# A nanobody for a site of rings, backbone and acids

A binder has to compensate for the water it displaces. That is awkward on this target, a DUF5615 family PIN-like protein from Cyclobacteriaceae, where aromatic rings on helices lie between a polar loop and acidic side chains. The rings call for nonpolar cover, while any polar group buried alongside them needs a partner.

Target sequence: MKILIDENLSWRIKKYFVNTIDEIKHVSDVKLLNSPDQDIWNWAKNHKYDILTKDTDFYFLSSFYGCPPKIIRLNVGNLSTNLIVEKIFINFDTIESFLNQKDDCYLDIF

Starting nanobody: EVQLVESGGGVVQPGGSLRLSCVASRIRSTHLSRAWYRQTPGNQRDWLATIEGPDLEIYADSVKGRFTVSRDNAKNTVYLQMNSLRPEDTALYYCRDFKRSYWGQGTLVTVSS

The two are predicted to dock like this:
Amino acid sequence: MKILIDENLSWRIKKYFVNTIDEIKHVSDVKLLNSPDQDIWNWAKNHKYDILTKDTDFYFLSSFYGCPPKIIRLNVGNLSTNLIVEKIFINFDTIESFLNQKDDCYLDIF
Amino acid sequence: EVQLVESGGGVVQPGGSLRLSCVASRIRSTHLSRAWYRQTPGNQRDWLATIEGPDLEIYADSVKGRFTVSRDNAKNTVYLQMNSLRPEDTALYYCRDFKRSYWGQGTLVTVSS
Repeated sequence: MKILIDENLSWRIKKYFVNTIDEIKHVSDVKLLNSPDQDIWNWAKNHKYDILTKDTDFYFLSSFYGCPPKIIRLNVGNLSTNLIVEKIFINFDTIESFLNQKDDCYLDIF
Repeated sequence: EVQLVESGGGVVQPGGSLRLSCVASRIRSTHLSRAWYRQTPGNQRDWLATIEGPDLEIYADSVKGRFTVSRDNAKNTVYLQMNSLRPEDTALYYCRDFKRSYWGQGTLVTVSS
């Protein structure tokens, strides 16, 4: 499980998953902060990361190009870091299953 | 190969306390993210708490302030201290290791008067 966190989620969530997720990076870790969504998409594809985001912008890239990368969207408002982390742990089995199957490219988590 | 064994469940009155234990074999405790979940019949498992590394803790809002997760590296054990128990805390409680996607067998907690 290799996850790239988009800029609309805090880099501070990484510390809660160091031993849970094999590799977790934020766009700021790889010099993609403020980059166009296409550049983030291409980086994730080339490095075999899947994208975690709150943004709908990757929906259209996913619909048009398919996967890889897979897109996990947290369909939530402005939640605190703790509540974002809680949402991920609650849905961890769903996320893991989604990332391991080959048919679906986009997961919306409410 | 890896076994997680939960224990410490039982019957307790509302307002009571229990301490659950999760013992792992063959895994160094300092490496591990360990989480507690619970399940009622017919429902998905609900996440309660995670301890990441030696002492980074995070809790579901539903148990924050009542439940405390902790770790004893010498015993390769993670604990869940449950205080101010309520009837809605009645469930089968599970420990989880995310690296190997292991679950324990669960320990039953019943809160009833």

Numbering is sequential along each chain, with no antibody scheme. Nobody has measured binding here: every structure and outcome is a computed prediction. Each round mutates the parent, the best nanobody so far.

## The target loop and its aromatic neighbours

What do L32Y in CDR1, E52Y in CDR2 and S101K in CDR3 do together?

Prediction: The modelled interface deteriorates sharply, and no reliable pose emerges. In the parent, Leu32 grazes target Asn19, Glu52 hydrogen-bonds to that residue, and Ser101 hydrogen-bonds to target Glu96. Bulkier replacements may disrupt these contacts, but the blame cannot be divided.

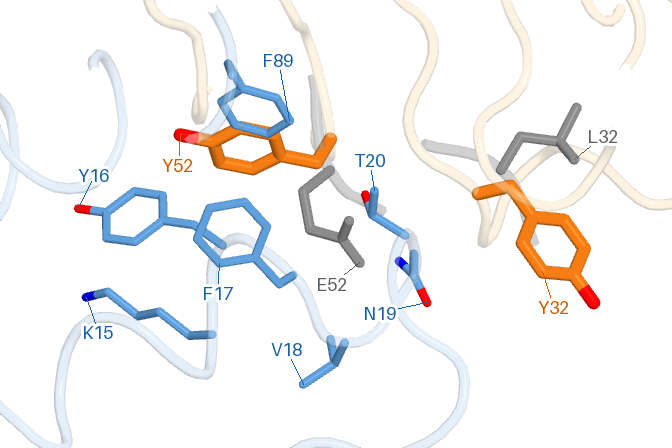
E52Y and L32Y near target Tyr16 and Asn19, with old side chains gray, new ones orange and target residues blue. Dashes in these pictures mark polar contacts in a single prediction; only those that persist from model to model count as bonds in the text.

How does H31D in CDR1 fare with L56I in CDR2?

Prediction: The modelled interface improves, and both mutations carry forward. Ile56 covers target Lys15 and Tyr16 as leucine did, while Asp31 gives up histidine's faint contact with target Asn19. Elsewhere, binder Tyr37 and Asp61 lose hydrogen bonds, but binder Lys64 gains a salt bridge to target Glu86, which may account for the benefit.

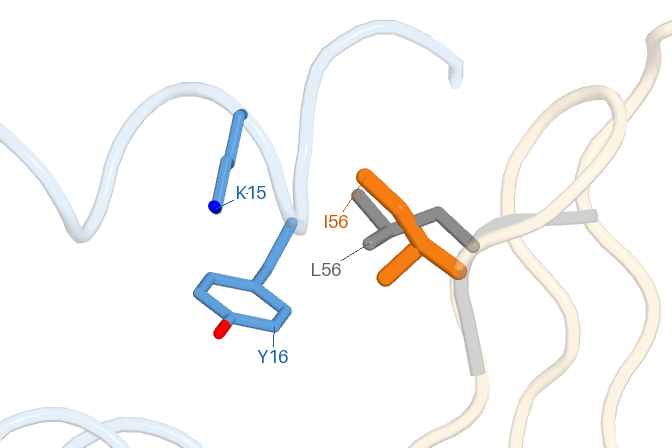
L56I beside target Lys15 and Tyr16.

What about I58L/Y59D, side by side in CDR2?

Prediction: A steep deterioration leaves the model without a dependable pose. The parent's Ile58 rests on target Tyr16, Val85 and Phe89, and its Tyr59 brushes target Glu86. Leucine's different branching could fit poorly, or losing the tyrosine could unsettle the nanobody.

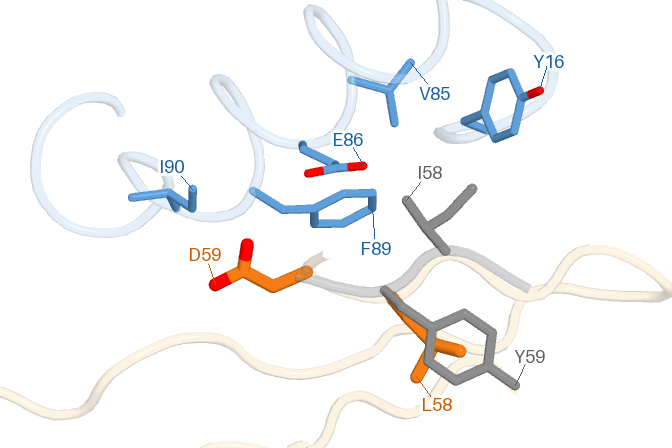
I58L and Y59D overlaid on the parent's pose, near target Tyr16, Val85, Glu86 and Phe89.

What follows from I58V in CDR2 with F98L in CDR3?

Prediction: The pair improves the modelled interface and joins the parent. Val58 retains isoleucine's partners, and Leu98 takes over the ring's contacts with target Thr20, Phe89 and Phe92. Binder Glu52 and Lys99 engage the target loop more fully, suggesting that smaller hydrophobic side chains let the surfaces settle together.

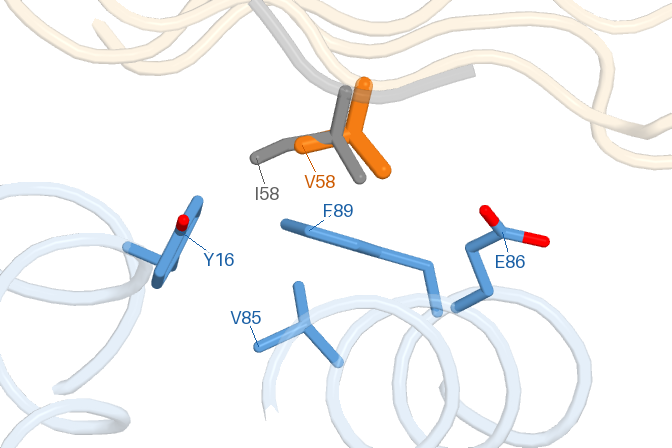
I58V beside target Tyr16, Val85 and Phe89.

## The loop edge and the acidic helix

Where does S33G in CDR1, with R100T in CDR3, lead?

Prediction: The modelled interface deteriorates. Ser33 lies against target Asn19 and Thr20 and hydrogen-bonds to the latter, whereas glycine offers only a backbone bond to Asn19. Binder Glu52 also loses its bond to the Asn19 side chain. Position 100 has no lasting contact either way, so the missing serine hydroxyl is the likelier cause.

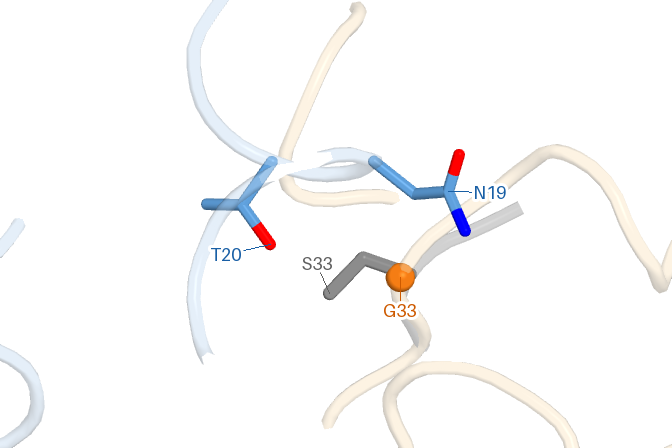
S33G beside target Asn19 and Thr20.

And S33D, paired with Y59A in CDR2?

Prediction: Here the deterioration is severe, with no trustworthy pose. Aspartate would put a charge where serine's neutral hydroxyl meets target Thr20. However, binder Tyr59 is replaced again, and may matter more than its light contact implies.

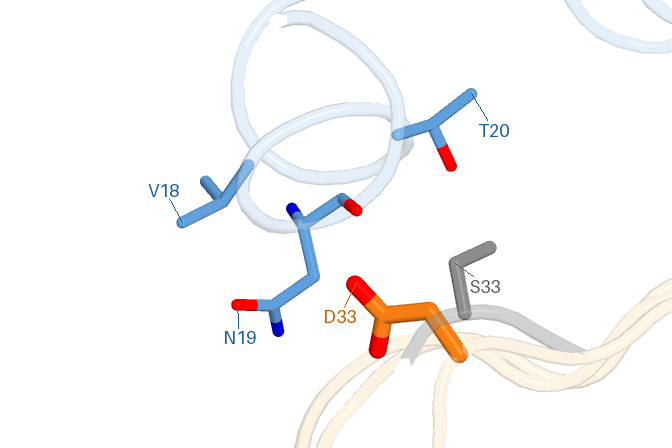
S33D overlaid on the parent's pose, near target Val18, Asn19 and Thr20.

What is the effect of T50L in CDR2 plus R96H in CDR3?

Prediction: The modelled interface deteriorates badly, and the nanobody cannot be placed with confidence. The parent's Thr50 sits against target Phe89, and its Arg96 forms salt bridges with target Asp93 and Glu96. Histidine, shorter and mostly neutral, is probably a poor substitute, though leucine might also crowd the ring.

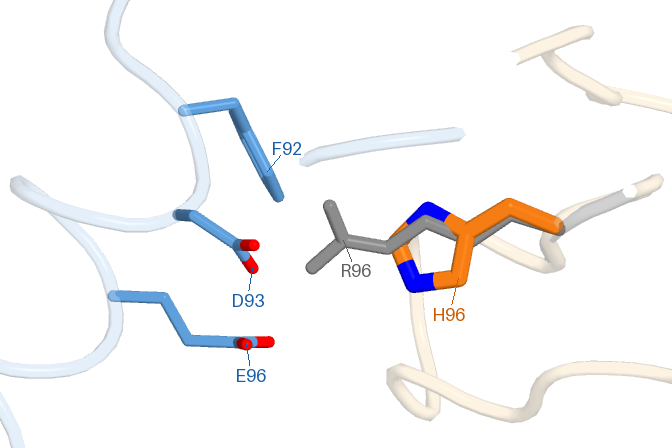
R96H overlaid on the parent's pose, near target Phe92, Asp93 and Glu96.

How does the site respond to L32M in CDR1 and E52N in CDR2?

Prediction: The modelled interface improves, making this the new parent. Met32, like leucine, only skims target Asn19. Glu52 bonded to target Val18, Asn19 and Thr20, but Asn52 turns to the backbone of target Lys15 and Tyr16, while binder Pro54 comes to rest on Val18. An amide can donate hydrogen bonds to backbone carbonyls, as a carboxylate cannot, which plausibly explains the gain.

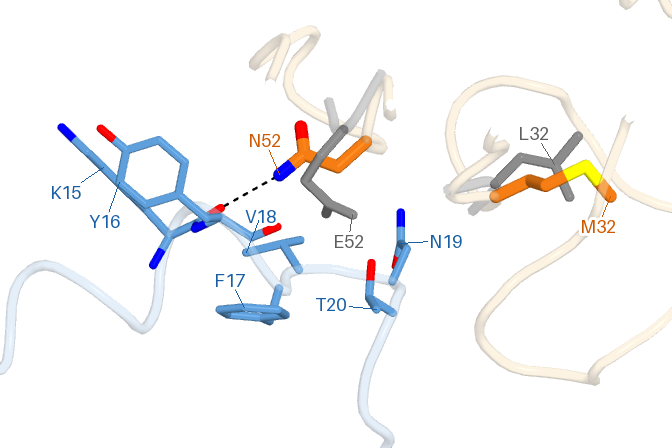
E52N and L32M along the target stretch from Lys15 to Thr20.

What happens with Y59K in CDR2 and R96N in CDR3?

Prediction: The result is a large deterioration. Neither new residue holds a target contact, so Tyr59's brush with target Glu86 disappears, along with Arg96's salt bridges and its packing against target Phe92. Binder Lys99 also leaves target Asp22. This fits a need for a long cation at 96, though every Tyr59 replacement has also accompanied a large loss.

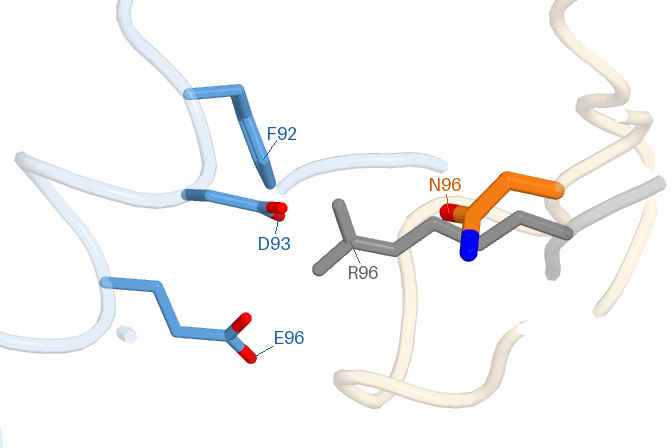
R96N near target Phe92, Asp93 and Glu96.

## CDR1 and CDR2 along the target backbone

What comes of T30I/R34I in CDR1 with P54D in CDR2?

Prediction: All three are kept, as the modelled interface improves. Asp54 lies on target Val18 as proline did, and position 34 still makes no steady contact. Thr30's backbone bond to target Asn19 goes, but binder Asp31 supplies one. Binder Asn52 now leans on target Tyr16, and binder Gly53 bonds backbone to backbone with Val18. Removing proline may free CDR2 to align, although no mutation is tested alone.

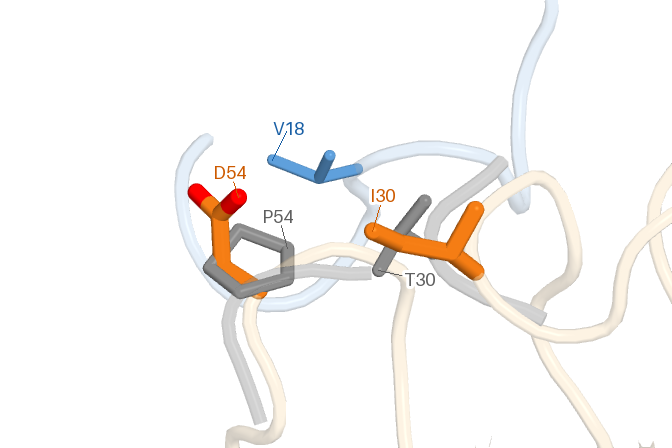
P54D and T30I, shown with target Val18.

How do R28L/S33Q, both in CDR1, play out?

Prediction: They make the modelled interface deteriorate markedly. Position 28 has no stable contact before or after. Gln33 still touches target Asn19 and Thr20 but lacks serine's hydrogen bond, and binder Gly53 and Asp54 let go of target Val18. The longer side chain may push CDR2 away.

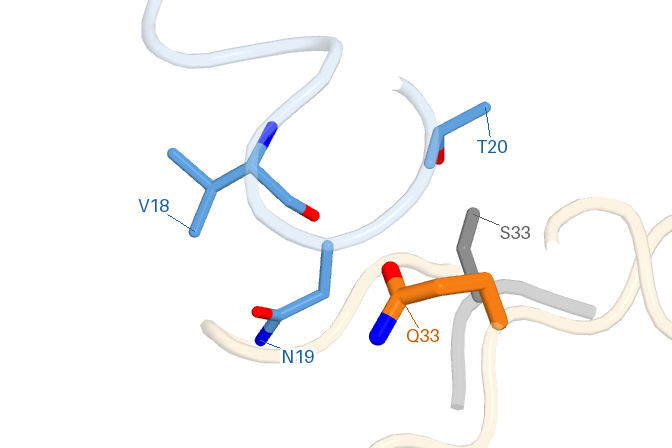
S33Q beside target Val18, Asn19 and Thr20.

What about M32H in CDR1 with D54N in CDR2?

Prediction: The modelled interface deteriorates. His32 stays as peripheral as methionine, while Asn54 only grazes target Val18, where aspartate packed. Binder Ser33 and Gly53 find new hydrogen bonds, but these apparently do not make up for losing the Gly53 bond to Val18 and the hold of binder Asn52 on target Tyr16.

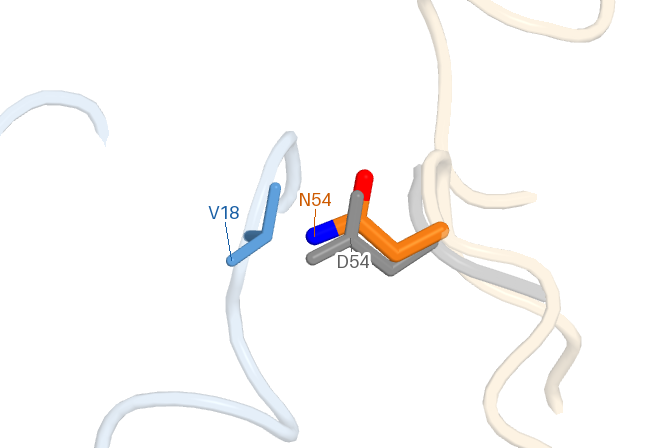
D54N beside target Val18.

What do M32Q/S33G in CDR1 and N52D in CDR2 produce?

Prediction: This combination brings a deterioration. Gln32 remains marginal, and Gly33 again trades the bond to target Thr20 for one to the Asn19 backbone. Asp52 leaves target Lys15 and Tyr16 for Asn19, consistent with the loss of an amide donor. Binder Gly53 and Asp54 also lose target Val18.

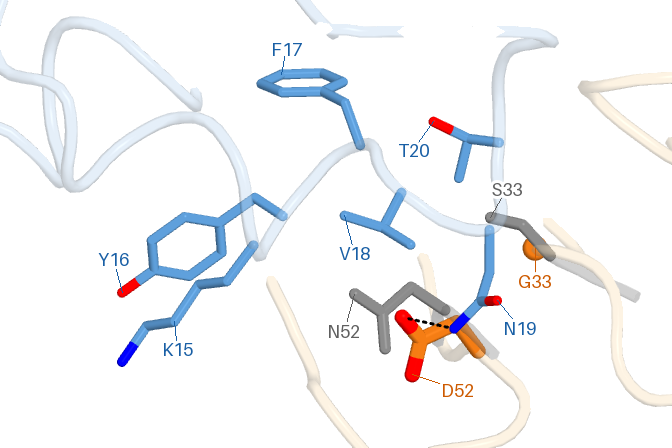
N52D and S33G along target residues Lys15 to Thr20.

How does CDR2 take N52I/D54G?

Prediction: The modelled interface deteriorates substantially. Ile52 contacts target Phe89 in place of asparagine's backbone bonds, and Gly54 loses target Val18. Binder Tyr37 reaches target Asp93 while binder Ser33 stops packing against target Thr20, suggesting a shift away from the loop.

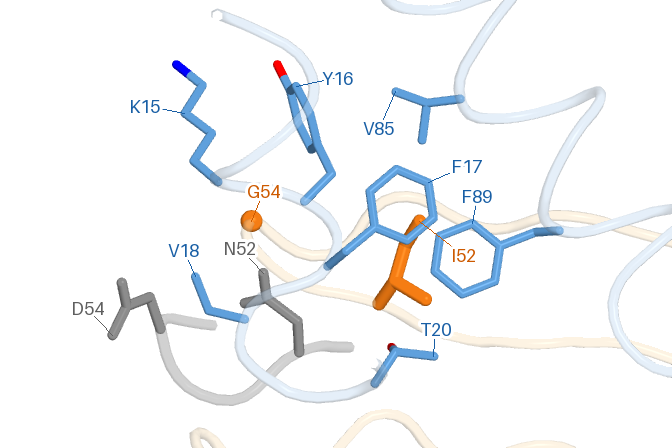
N52I and D54G with target Lys15, Tyr16, Val18 and Phe89.

What of G53D/D54S, in the same turn?

Prediction: Together they cause the modelled interface to deteriorate. Asp53 bonds to target Asn19 instead of making glycine's backbone link to target Val18. Ser54 drops aspartate's Val18 contact, and binder Asn52 loses its bond to target Tyr16. The turn may depend on glycine's conformational freedom.

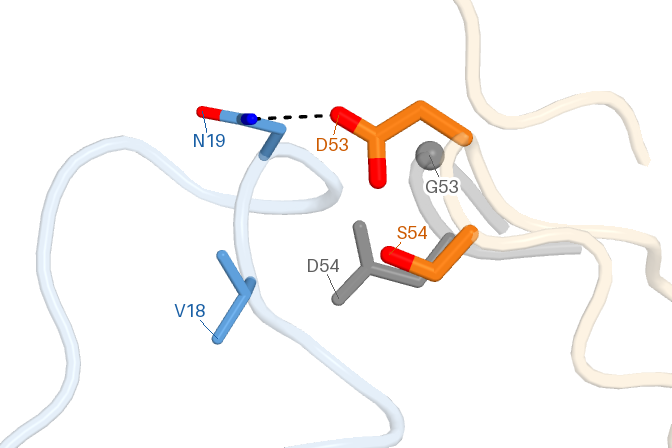
G53D and D54S near target Val18 and Asn19.

What results from I30Y in CDR1 and T50W in CDR2?

Prediction: The modelled interface suffers a major deterioration. Tyr30 makes a backbone bond to target Asn19, which isoleucine only skimmed, and Trp50 adds target Tyr16 to threonine's Phe89 contact. Yet binder Asp31 and Asn52 lose bonds to target Asn19 and Lys15, respectively, and binder Trp47 leaves target Glu86. The added bulk probably displaces its neighbours.

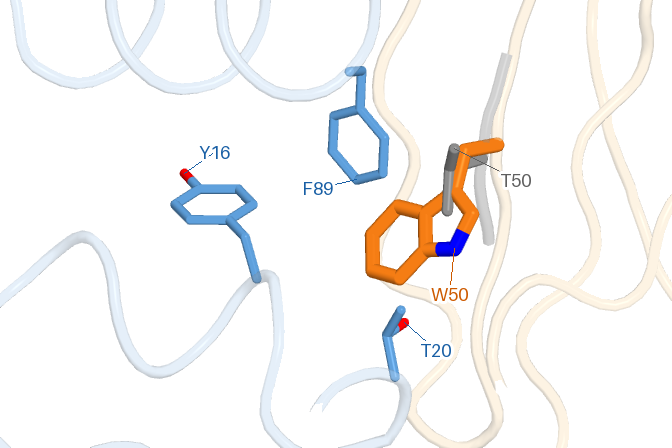
T50W near target Tyr16, Thr20 and Phe89.

## What the target wants

The best design comes from round 10 and carries T30I/H31D/L32M/R34I/E52N/P54D/L56I/I58V/F98L. Its modelled interface is confidently placed and greatly improved over the start.

Final nanobody: EVQLVESGGGVVQPGGSLRLSCVASRIRSIDMSIAWYRQTPGNQRDWLATINGDDIEVYADSVKGRFTVSRDNAKNTVYLQMNSLRPEDTALYYCRDLKRSYWGQGTLVTVSS

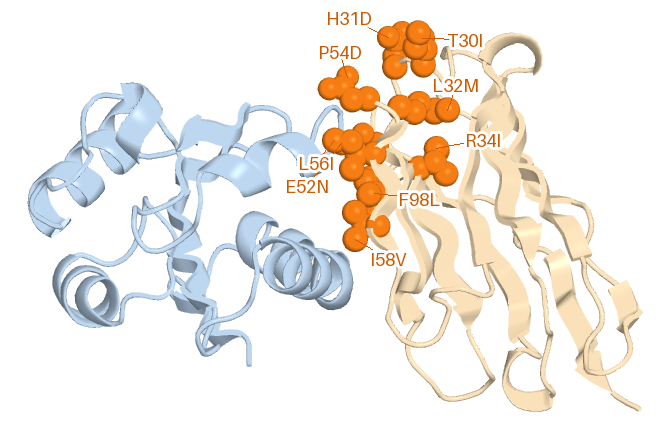
The final complex, with the target pale blue, the binder pale orange and mutated side chains as orange spheres.

Along the target's Lys15 to Thr20 stretch, the predictions favor compact, well-placed binder residues: a hydroxyl at 33, an amide at 52, glycine at 53 and aspartate at 54. Over the target's Tyr16, Phe89 and Phe92, they favor modest side chains in Thr50, Ile56, Val58 and Leu98, beside framework Trp47. The target's acids are met by binder cations, with Lys64 at Glu86, Arg96 at Asp93 and Glu96, and Lys99 at Asp22.

The predictions argue against bulk at binder positions 33 and 50, against replacing Tyr59 or Arg96, and against trading CDR2's bonds to the target backbone for new contacts elsewhere. Because mutations always came in groups, each preference remains an inference.